Swaps in a nanobody against UPF0235 protein D4R76_03440

Target, UPF0235 protein D4R76_03440 from Methylococcaceae (possibly a single domain of it): MIRPLDVLVFNIHVQPRASRDEVSGIHGGRIKIRITAPPVDGKANDHLTQFLASEFKVSKRQVVLISGETGRDKRFRIQDPLVIPMWLSDALRQGFIVASK

Starting nanobody, numbered sequentially along the chain: QVQLQESGGGLVQAGGSLRLSCAASERLSSFYVMGWFRQGPGKEREFAAAIDLVYGVTYYADSVKGRFTISRDNDKNTVYLQMNSLKPDDTAVYYCAAQKEYVFGQAGNPNEYDYWGQGTQVTVSS

Co-folded model of the target and the binder:
């Protein structure tokens, strides 16, 4: 039985001053996210929180910055995500190789 | 208090097989990920295999792909590691571990595991 996901934690590498907000890839277990906000930590963190809330269809209070308040490597928690974005569902299958017998 | 107990280790000839078991003191549904790590002589603890208990996705270190299979039995609160085609380099203490929180992309990171067993020795002779 697969139970609902109550909490999701992931590590992000953020690139500010991008032309648009987007998930640009996954490398080394980090989700690479480009955002339009300037590299001022308070603004970048708030912008990233809003982006994640929109992607998971949750309120901002369900998106919590756990670590990385300064710097580009950040850890976020999403409480009770209502949807799993396609880029994440695809990534959950990345490296999924059921060992051949 | 969560307890994980490994069993099934021992001495085996190269090319042989062993099945490790990890019995949990709670139902498996209370964890999000369970995994196996190993530490060989003079080496750092390294990832071997893990299973995502939410989506059923399995992960394997490149060194064990095709030879090791992780599986579970929810009724027995137990996770298994079937190890086939064993090599001397597989000699290690094997540890079972569990994550209480789902951390994406970190099934291979020992620092993300909250609970650890005491380990079971696997020795592969040539």
């Amino acid at each position: 039985m697969i139970r609902p996901l109550d909490v999701l934690v992931f590590n992000i590498h953020v690139q500010p001053r991008a032309s648009r907000d987007e998930v640009s890839g996954i490398h080394g277990g980090r989700i690479k996210i480009r955002i339009t906000a300037p590299p001022v930590d308070g603004k970048a963190n708030d912008h990233l929180t809003q982006f994640l809330a929109s992607e998971f269809k949750v309120s901002k209070r369900q998106v919590v910055l756990i670590s990385g308040e300064t710097g580009r490597d950040k850890r976020f928690r999403i409480q009770d995500p209502l949807v799993i974005p396609m880029w994440l569902s695809d990534a959950l299958r990345q490296g999924f190789i059921v060992a051949s017998k | 208090q969560v307890q994980l107990q490994e069993s099934g280790g021992g001495l085996v000839q190269a090319g042989g097989s062993l099945r490790l078991s990890c019995a949990a003191s709670e139902r498996l549904s209370s964890f999000y990920v369970m995994g196996w790590f190993r530490q060989g002589p003079g080496k750092e603890r390294e990832f071997a295999a893990a299973i995502d208990l939410v989506y059923g996705v399995t992960y394997y270190a490149d060194s064990v792909k095709g030879r090791f299979t992780i599986s579970r039995d929810n009724d027995k609160n137990t996770v298994y590691l079937q190890m086939n085609s064993l090599k001397p380099d597989d000699t290690a203490v094997y540890y079972c571990a569990a994550q209480k929180e789902y951390v994406f992309g970190q099934a291979g990171n020992p620092n993300e595991y909250d609970y650890w067993g005491q380990g079971t020795q696997v020795t592969v002779s040539s």

Every structure and outcome here comes from computation, not from experiment.

Trial 1. V57R, in the nanobody's CDR2, ranks about level with the starting design. The valine only grazes target L92. The longer arginine lies against target R93 and G95 and hydrogen-bonds to the backbone of R93. Elsewhere, nanobody E44 gains a salt bridge to target K101, and nanobody V54 meets target L5. These additions bring no net predicted benefit, perhaps because ordering a flexible, charged side chain costs about as much as its contacts return. The starting design remains the current lead.

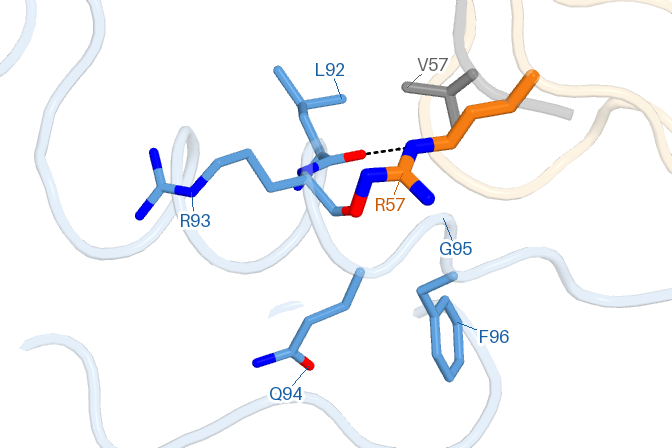
V57R beside target L92, R93 and G95, with the old side chain in gray, the new one in orange and the target's residues in blue. The close-ups each come from a single predicted structure, whose polar contacts are dashed; the text counts only contacts that most of the models share.

Trial 2. Y55F/V103P, pairing a CDR2 swap with one in CDR3, is predicted to impair binding. In the current lead, Y55 rests against the helical target residue L92, and V103 against V9 in a target strand. The variant cannot be placed reliably on the target. Phenylalanine removes the tyrosine's hydroxyl, while proline constrains the backbone between nanobody Y102 and F104, both of which form main-chain hydrogen bonds with target V9. Disturbing that pairing is a plausible cause, but the two swaps cannot be separated here, and neither is kept.

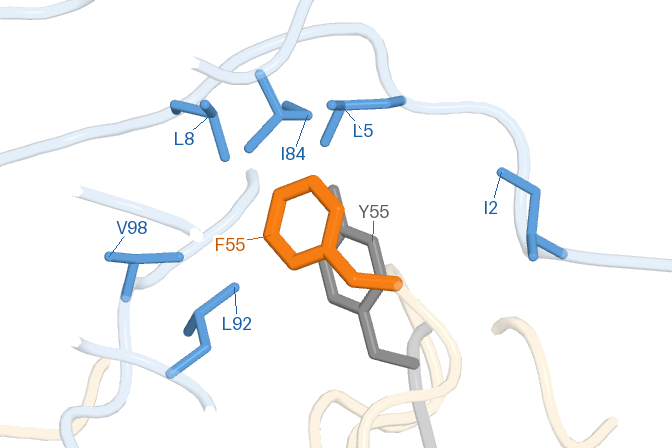
Y55F, with target I2, L5, I84 and L92 among the residues around it.

Trial 3. S30G/Y55Q, in CDR1 and CDR2, ranks worse than the current lead. Nanobody S30 has only a glancing contact with target R3, whereas Y55 sets its ring against target L92. The modelled placement of the variant is uncertain, so its new contacts are unknown. Glutamine is a more polar partner for leucine than an aromatic ring is, and glycine may loosen CDR1. Either could contribute, and both are dropped.

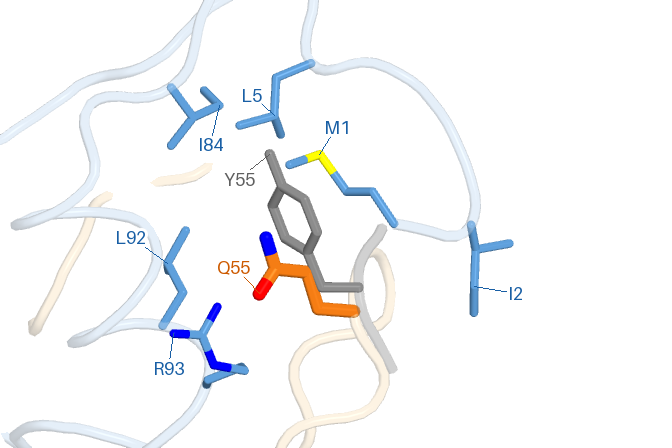
Y55Q in the neighborhood of target I2, L5, I84 and L92.

Trial 4. F31L, in CDR1, is predicted to improve binding. The phenylalanine hardly reaches R3, in the target's N-terminal loop, but with leucine in its place the backbone at this position hydrogen-bonds to R3. Nanobody V54 also gains contact with target L5. Because the new bond uses the main chain, the benefit is probably indirect: a smaller hydrophobic side chain may let CDR1 settle closer to the target. The F31L design becomes the current lead.

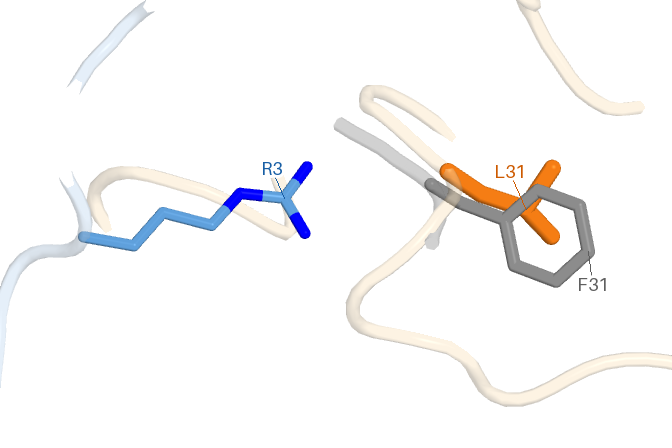
F31L next to target R3.

Trial 5. G105I/G108V, both in CDR3, scores far below the current lead. Nanobody G105 shares a main-chain hydrogen bond with target V98, and G108 lightly brushes target V98 and S100. With both glycines replaced, no dependable binding pose emerges. Glycine fits tight spaces and adopts backbone angles that β-branched residues such as isoleucine and valine resist, so the loop may lose its shape or its room. The trial does not show which position matters more, and the pair is discarded.

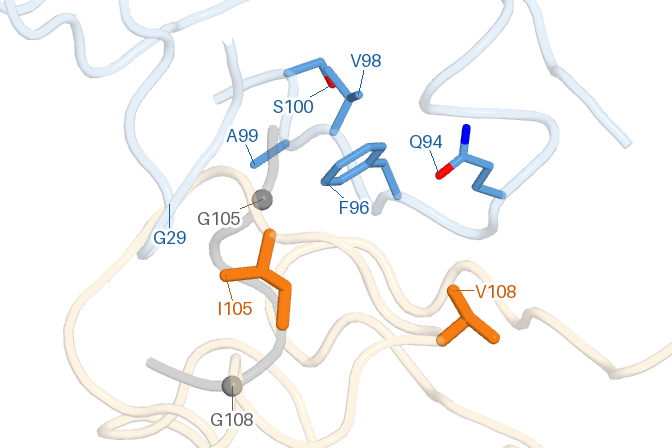
G105I and G108V with target G29, F96, V98 and S100.

Trial 6. The CDR2 swap Y55S is expected to hurt binding. In the current lead, the tyrosine touches both I2 and L92 of the target. Serine loses I2 and keeps only marginal contact with L92. It still offers a hydroxyl, but apparently that cannot substitute for a ring large enough to span these hydrophobic side chains. Y55 stays.

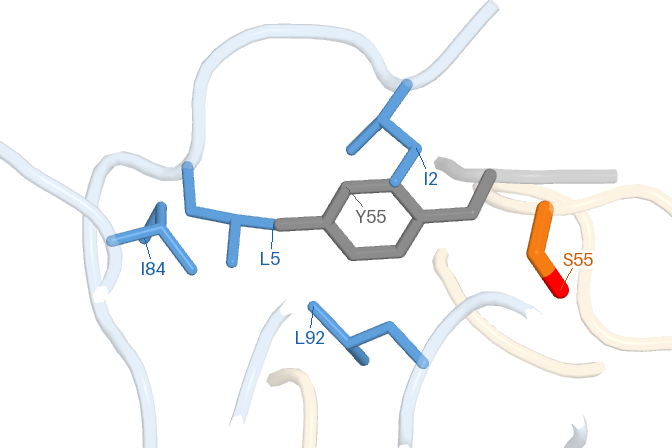
Y55S facing target I2, L5, I84 and L92.

Trial 7. G105K, in CDR3, is computed to be strongly unfavorable. The glycine's backbone bonds to that of target V98, whereas the lysine variant has no trustworthy placement. Changing G105 alone is therefore enough to cause a large predicted loss. Together with trial 5, this suggests that the position needs glycine's small size or conformational freedom, since neither a hydrophobic nor a charged replacement has been accommodated. The glycine is retained.

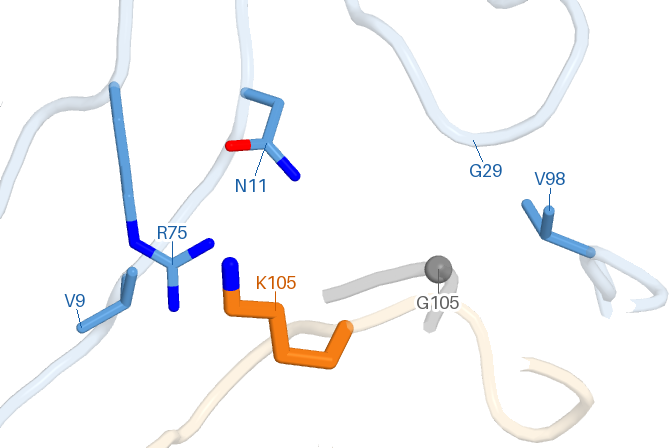
G105K laid onto the earlier design's pose, near target V9, N11, G29 and V98.

Trial 8. With N109H, farther along CDR3, the ranking is essentially unchanged. The asparagine lies against target S100, while the histidine finds no lasting partner. Nanobody Y59 gains contact with target V98, but framework residue F47 loses target I97, and the main-chain bond between nanobody G105 and target V98 disappears. The gains and losses may offset one another. That this bond can go without a penalty also suggests that the G105 swaps disturb more than the bond itself. The current lead keeps N109.

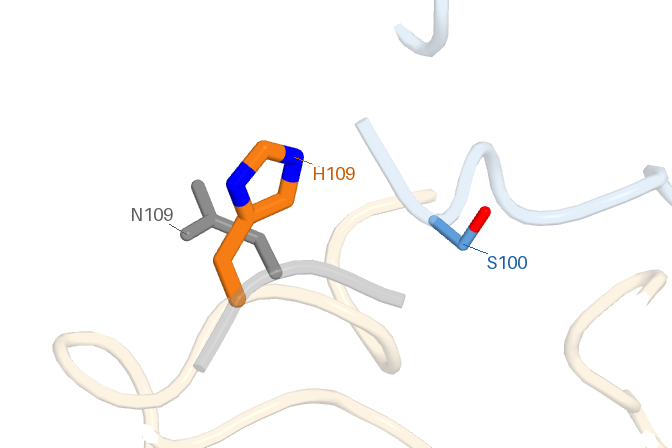
N109H alongside target S100.

Trial 9. V57P, in CDR2, ranks far better than the current lead. The valine makes only faint contact with target L92 and G95, and the proline just skims L92, so the contacts do not explain the gain. One possibility is that proline, whose ring restricts the backbone, holds CDR2 in a shape suited to the end of the target's helix. That would fit trial 1, where a flexible arginine adds contacts here without improving the rank. V57P joins F31L in the current lead.

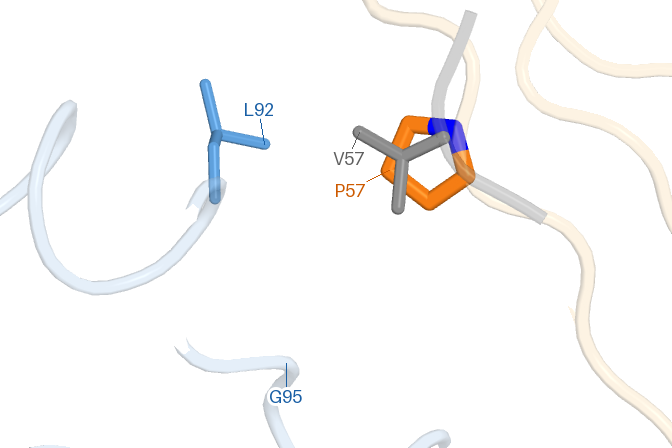
V57P near target L92 and G95.

Trial 10. L28I/S30R, both in CDR1, is computed to be roughly neutral. Leucine and isoleucine at position 28 are equally peripheral to target R3. Position 30 goes from a slight touch to a backbone hydrogen bond with R3, although it also brings a positive charge near that arginine. An extra bond to R3 is evidently no guarantee of a better prediction, and neither swap is carried forward.

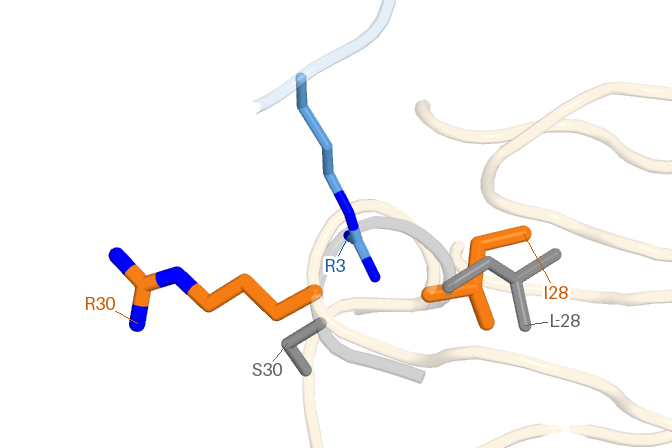
L28I and S30R around target R3.

Trial 11. Y55F, now on its own in CDR2, scores below the current lead. Phenylalanine keeps the tyrosine's contacts with target I2 and L92 and adds L5 and I84, so the wider hydrophobic contact does not account for the result. The missing hydroxyl may help orient the ring or suit a partly solvent-exposed position, though no hydrogen bond from it to the target is seen. This swap may also have contributed to the loss in trial 2. Tyrosine remains in place.

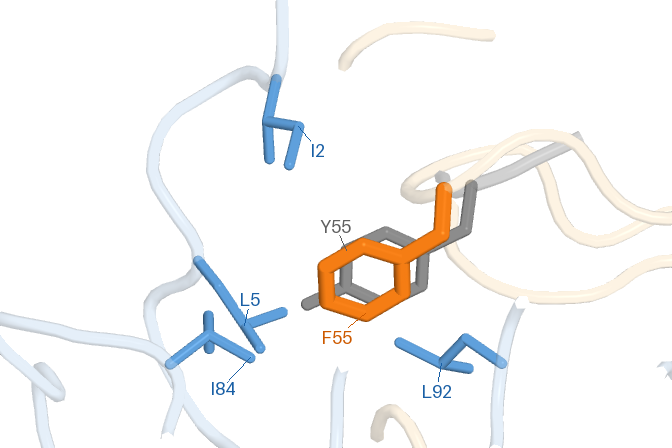
Y55F among target I2, L5, I84 and L92.

Trial 12. Y55W puts a larger ring at the same CDR2 position and is computed to be unfavorable. Tryptophan holds on to target L92 and reaches L5 and I84, but gives up I2. Nanobody L28 also gains a backbone hydrogen bond to target R3. With serine, phenylalanine and tryptophan each ranking worse, the likeliest reading is that this site prefers tyrosine's particular combination of ring size and polar tip. The swap is not adopted.

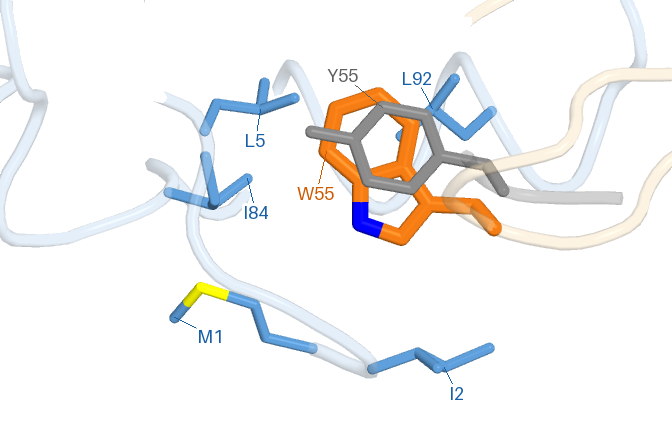
Y55W with target M1, I2, L5, I84 and L92.

Trial 13. Y102I, in CDR3, is predicted to impair binding severely. The tyrosine lies across target L5 and L8 while its backbone pairs with target V9. For the isoleucine variant, the position on the target is left unresolved. Isoleucine is hydrophobic and usually comfortable in strands, so the loss suggests that the reach and flat face of the ring are needed to support this pairing. The current lead keeps Y102.

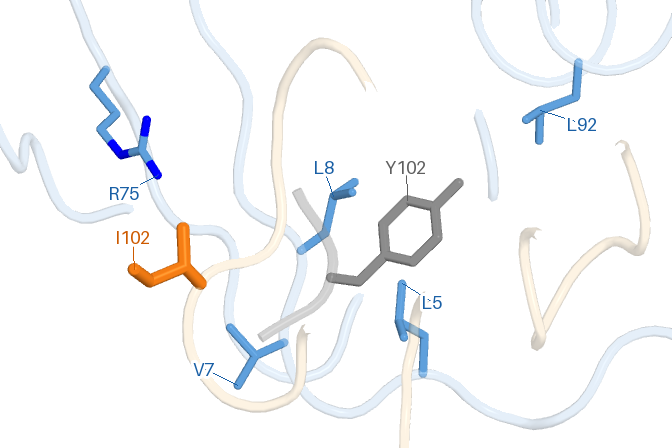
Y102I overlaid on the earlier design's pose, beside target L5, V7, L8 and L92.

Trial 14. The CDR3 swap F104E ranks far worse than the current lead. The phenylalanine forms a main-chain hydrogen bond with target V9 and sits in a hydrophobic pocket lined by target I26, I31, L88, A91, L92 and F96. The glutamate variant yields no convincing complex. Burying a carboxylate among these side chains would strip away its water without supplying a countercharge, and the ring's close fit would be lost too. F104 looks like a central anchor and is kept.

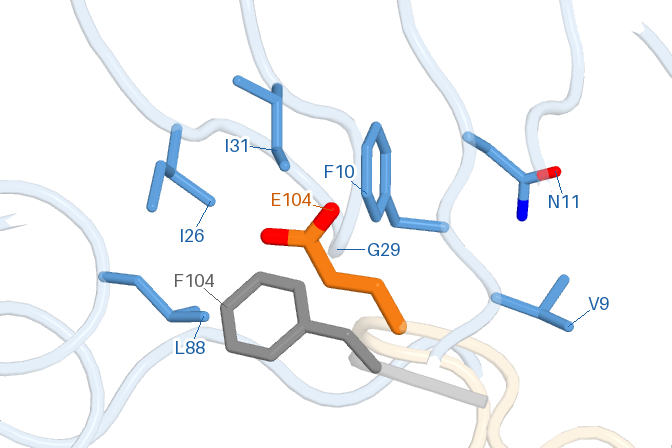
F104E superimposed on the earlier design's pose, with target V9, F10, I26, I31 and L88.

Trial 15. S29F/Q106P, in CDR1 and CDR3, is expected to hurt binding substantially. Position 29 keeps its backbone hydrogen bond to target R3. Nanobody Q106 has loose contacts with target N11, G28, G29 and V98, whereas the proline presses against G29, and nanobody Y32 gains contact with target R3. Little in these changes accounts for so large a drop. Proline might strain the loop next to nanobody G105, or phenylalanine might crowd CDR1, but neither is tested alone. Both are set aside.

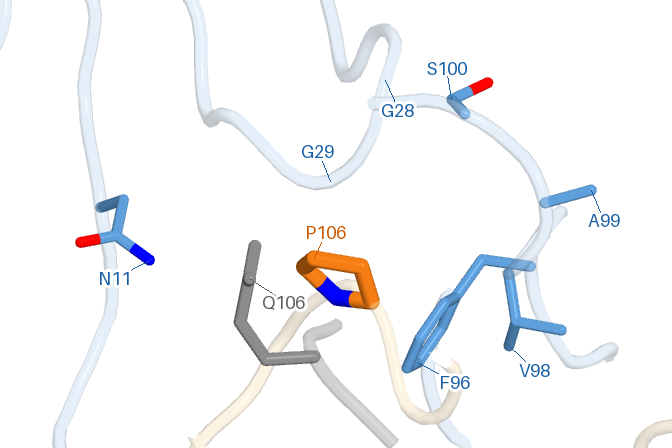
Q106P close to target N11, G28, G29 and V98.

Trial 16. Y59M/K100S, in CDR2 and CDR3, scores above the current lead. Nanobody Y59 leans on target F96, while the methionine instead meets G95 and I97 in the same loop. Nanobody P57 also comes into contact with target R93 and Q94. Neither lysine nor serine at nanobody position 100 touches the target consistently. Flexible, nonpolar methionine may let CDR2 sit closer, and removing the lysine may ease CDR3's shape or reduce positive charge near the target's arginines. The credit belongs to the pair, which joins F31L/V57P in the current lead.

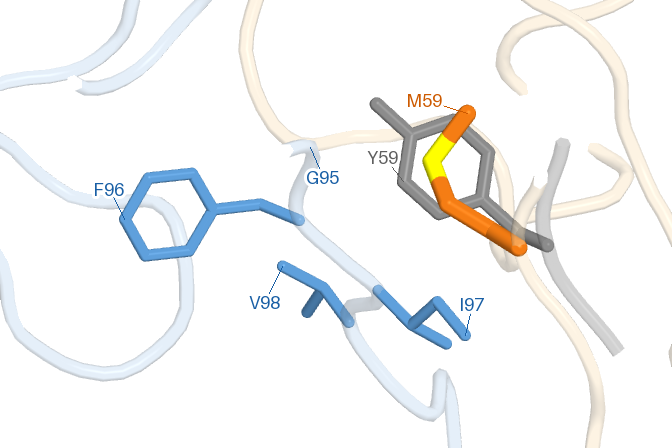
Y59M along target G95, F96, I97 and V98.

Trial 17. S30D, in CDR1, makes no appreciable difference to predicted binding. Like serine, the aspartate stays at the fringe of target R3, and no salt bridge forms despite their opposite charges. Arginine at this position also leaves the rank level as part of trial 10, which suggests a solvent-facing site with little charge preference. The current lead is unchanged.

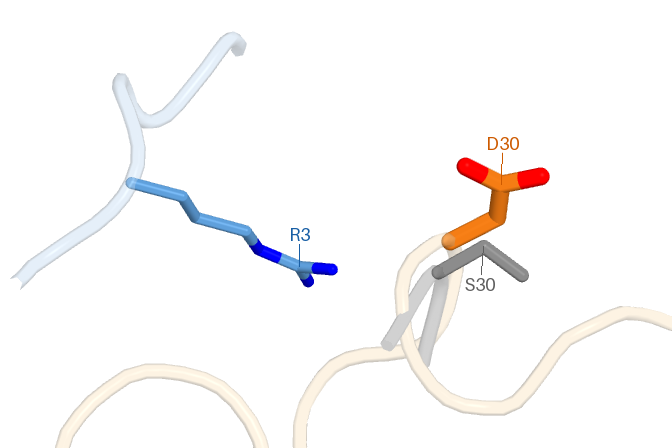
S30D in the vicinity of target R3.

Trial 18. E112I, in CDR3, scores far below the current lead. The glutamate forms a salt bridge with R75 on a target strand, and without it the nanobody's placement becomes doubtful. Isoleucine cannot pair with that charge, so the bridge probably helps fix CDR3 against the target. In contrast to position 30, an acid here has a well-placed partner. E112 is retained.

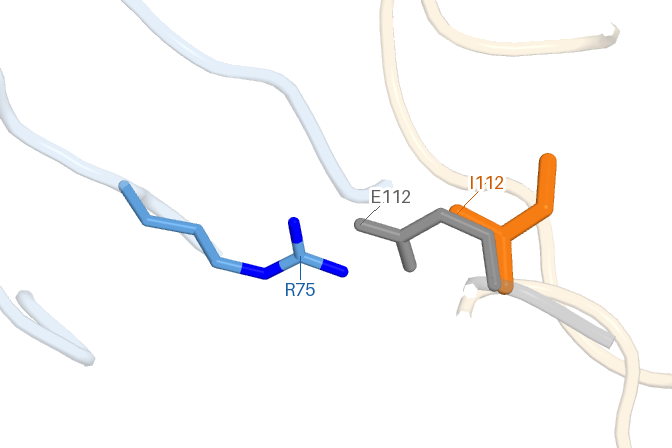
E112I placed on the earlier design's pose, opposite target R75.

The best design overall carries F31L/V57P/Y59M/K100S, ranks far better than the start and has a confidently predicted interface.

Its sequence: QVQLQESGGGLVQAGGSLRLSCAASERLSSLYVMGWFRQGPGKEREFAAAIDLVYGPTMYADSVKGRFTISRDNDKNTVYLQMNSLKPDDTAVYYCAAQSEYVFGQAGNPNEYDYWGQGTQVTVSS

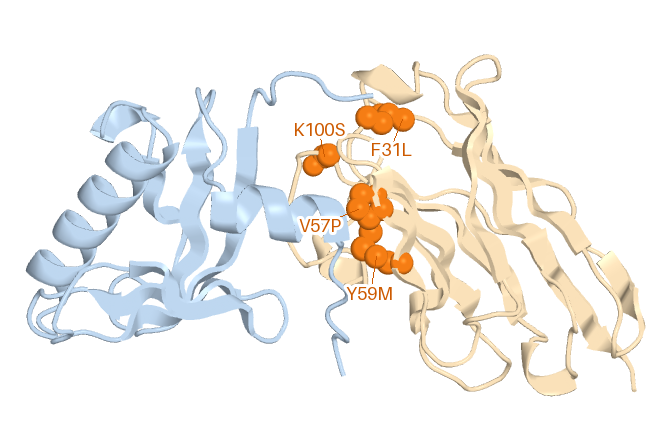
The whole final complex, with the target in pale blue, the nanobody in pale orange and the side chains that differ from the start as orange spheres.

Against this target, the predictions favor a CDR3 that pairs its backbone with the target's strand at V9 and anchors itself with aromatic rings: nanobody Y102 over target L5, L8 and L92, and nanobody F104 in the hydrophobic pocket around target I26, I31 and L88. They favor glycine at nanobody position 105 and a glutamate at 112 to meet target R75. Nanobody E101 makes a similar bridge to target R77, though its contribution is untested.

Around that core, the predictions prefer tyrosine at nanobody position 55 against target L92, proline at 57 beside target R93 to G95, and methionine at 59 along target G95 and I97, the last assessed only together with serine at nanobody position 100. In CDR1, they prefer leucine to phenylalanine at 31, with backbone bonds to target R3, while position 30 appears tolerant. They argue against putting a charge in the F104 pocket, adding bulk at G105, removing the Y102 ring or the E112 charge, and replacing Y55 even with another aromatic residue. Extra peripheral contacts alone are not a reliable route to better predicted binding.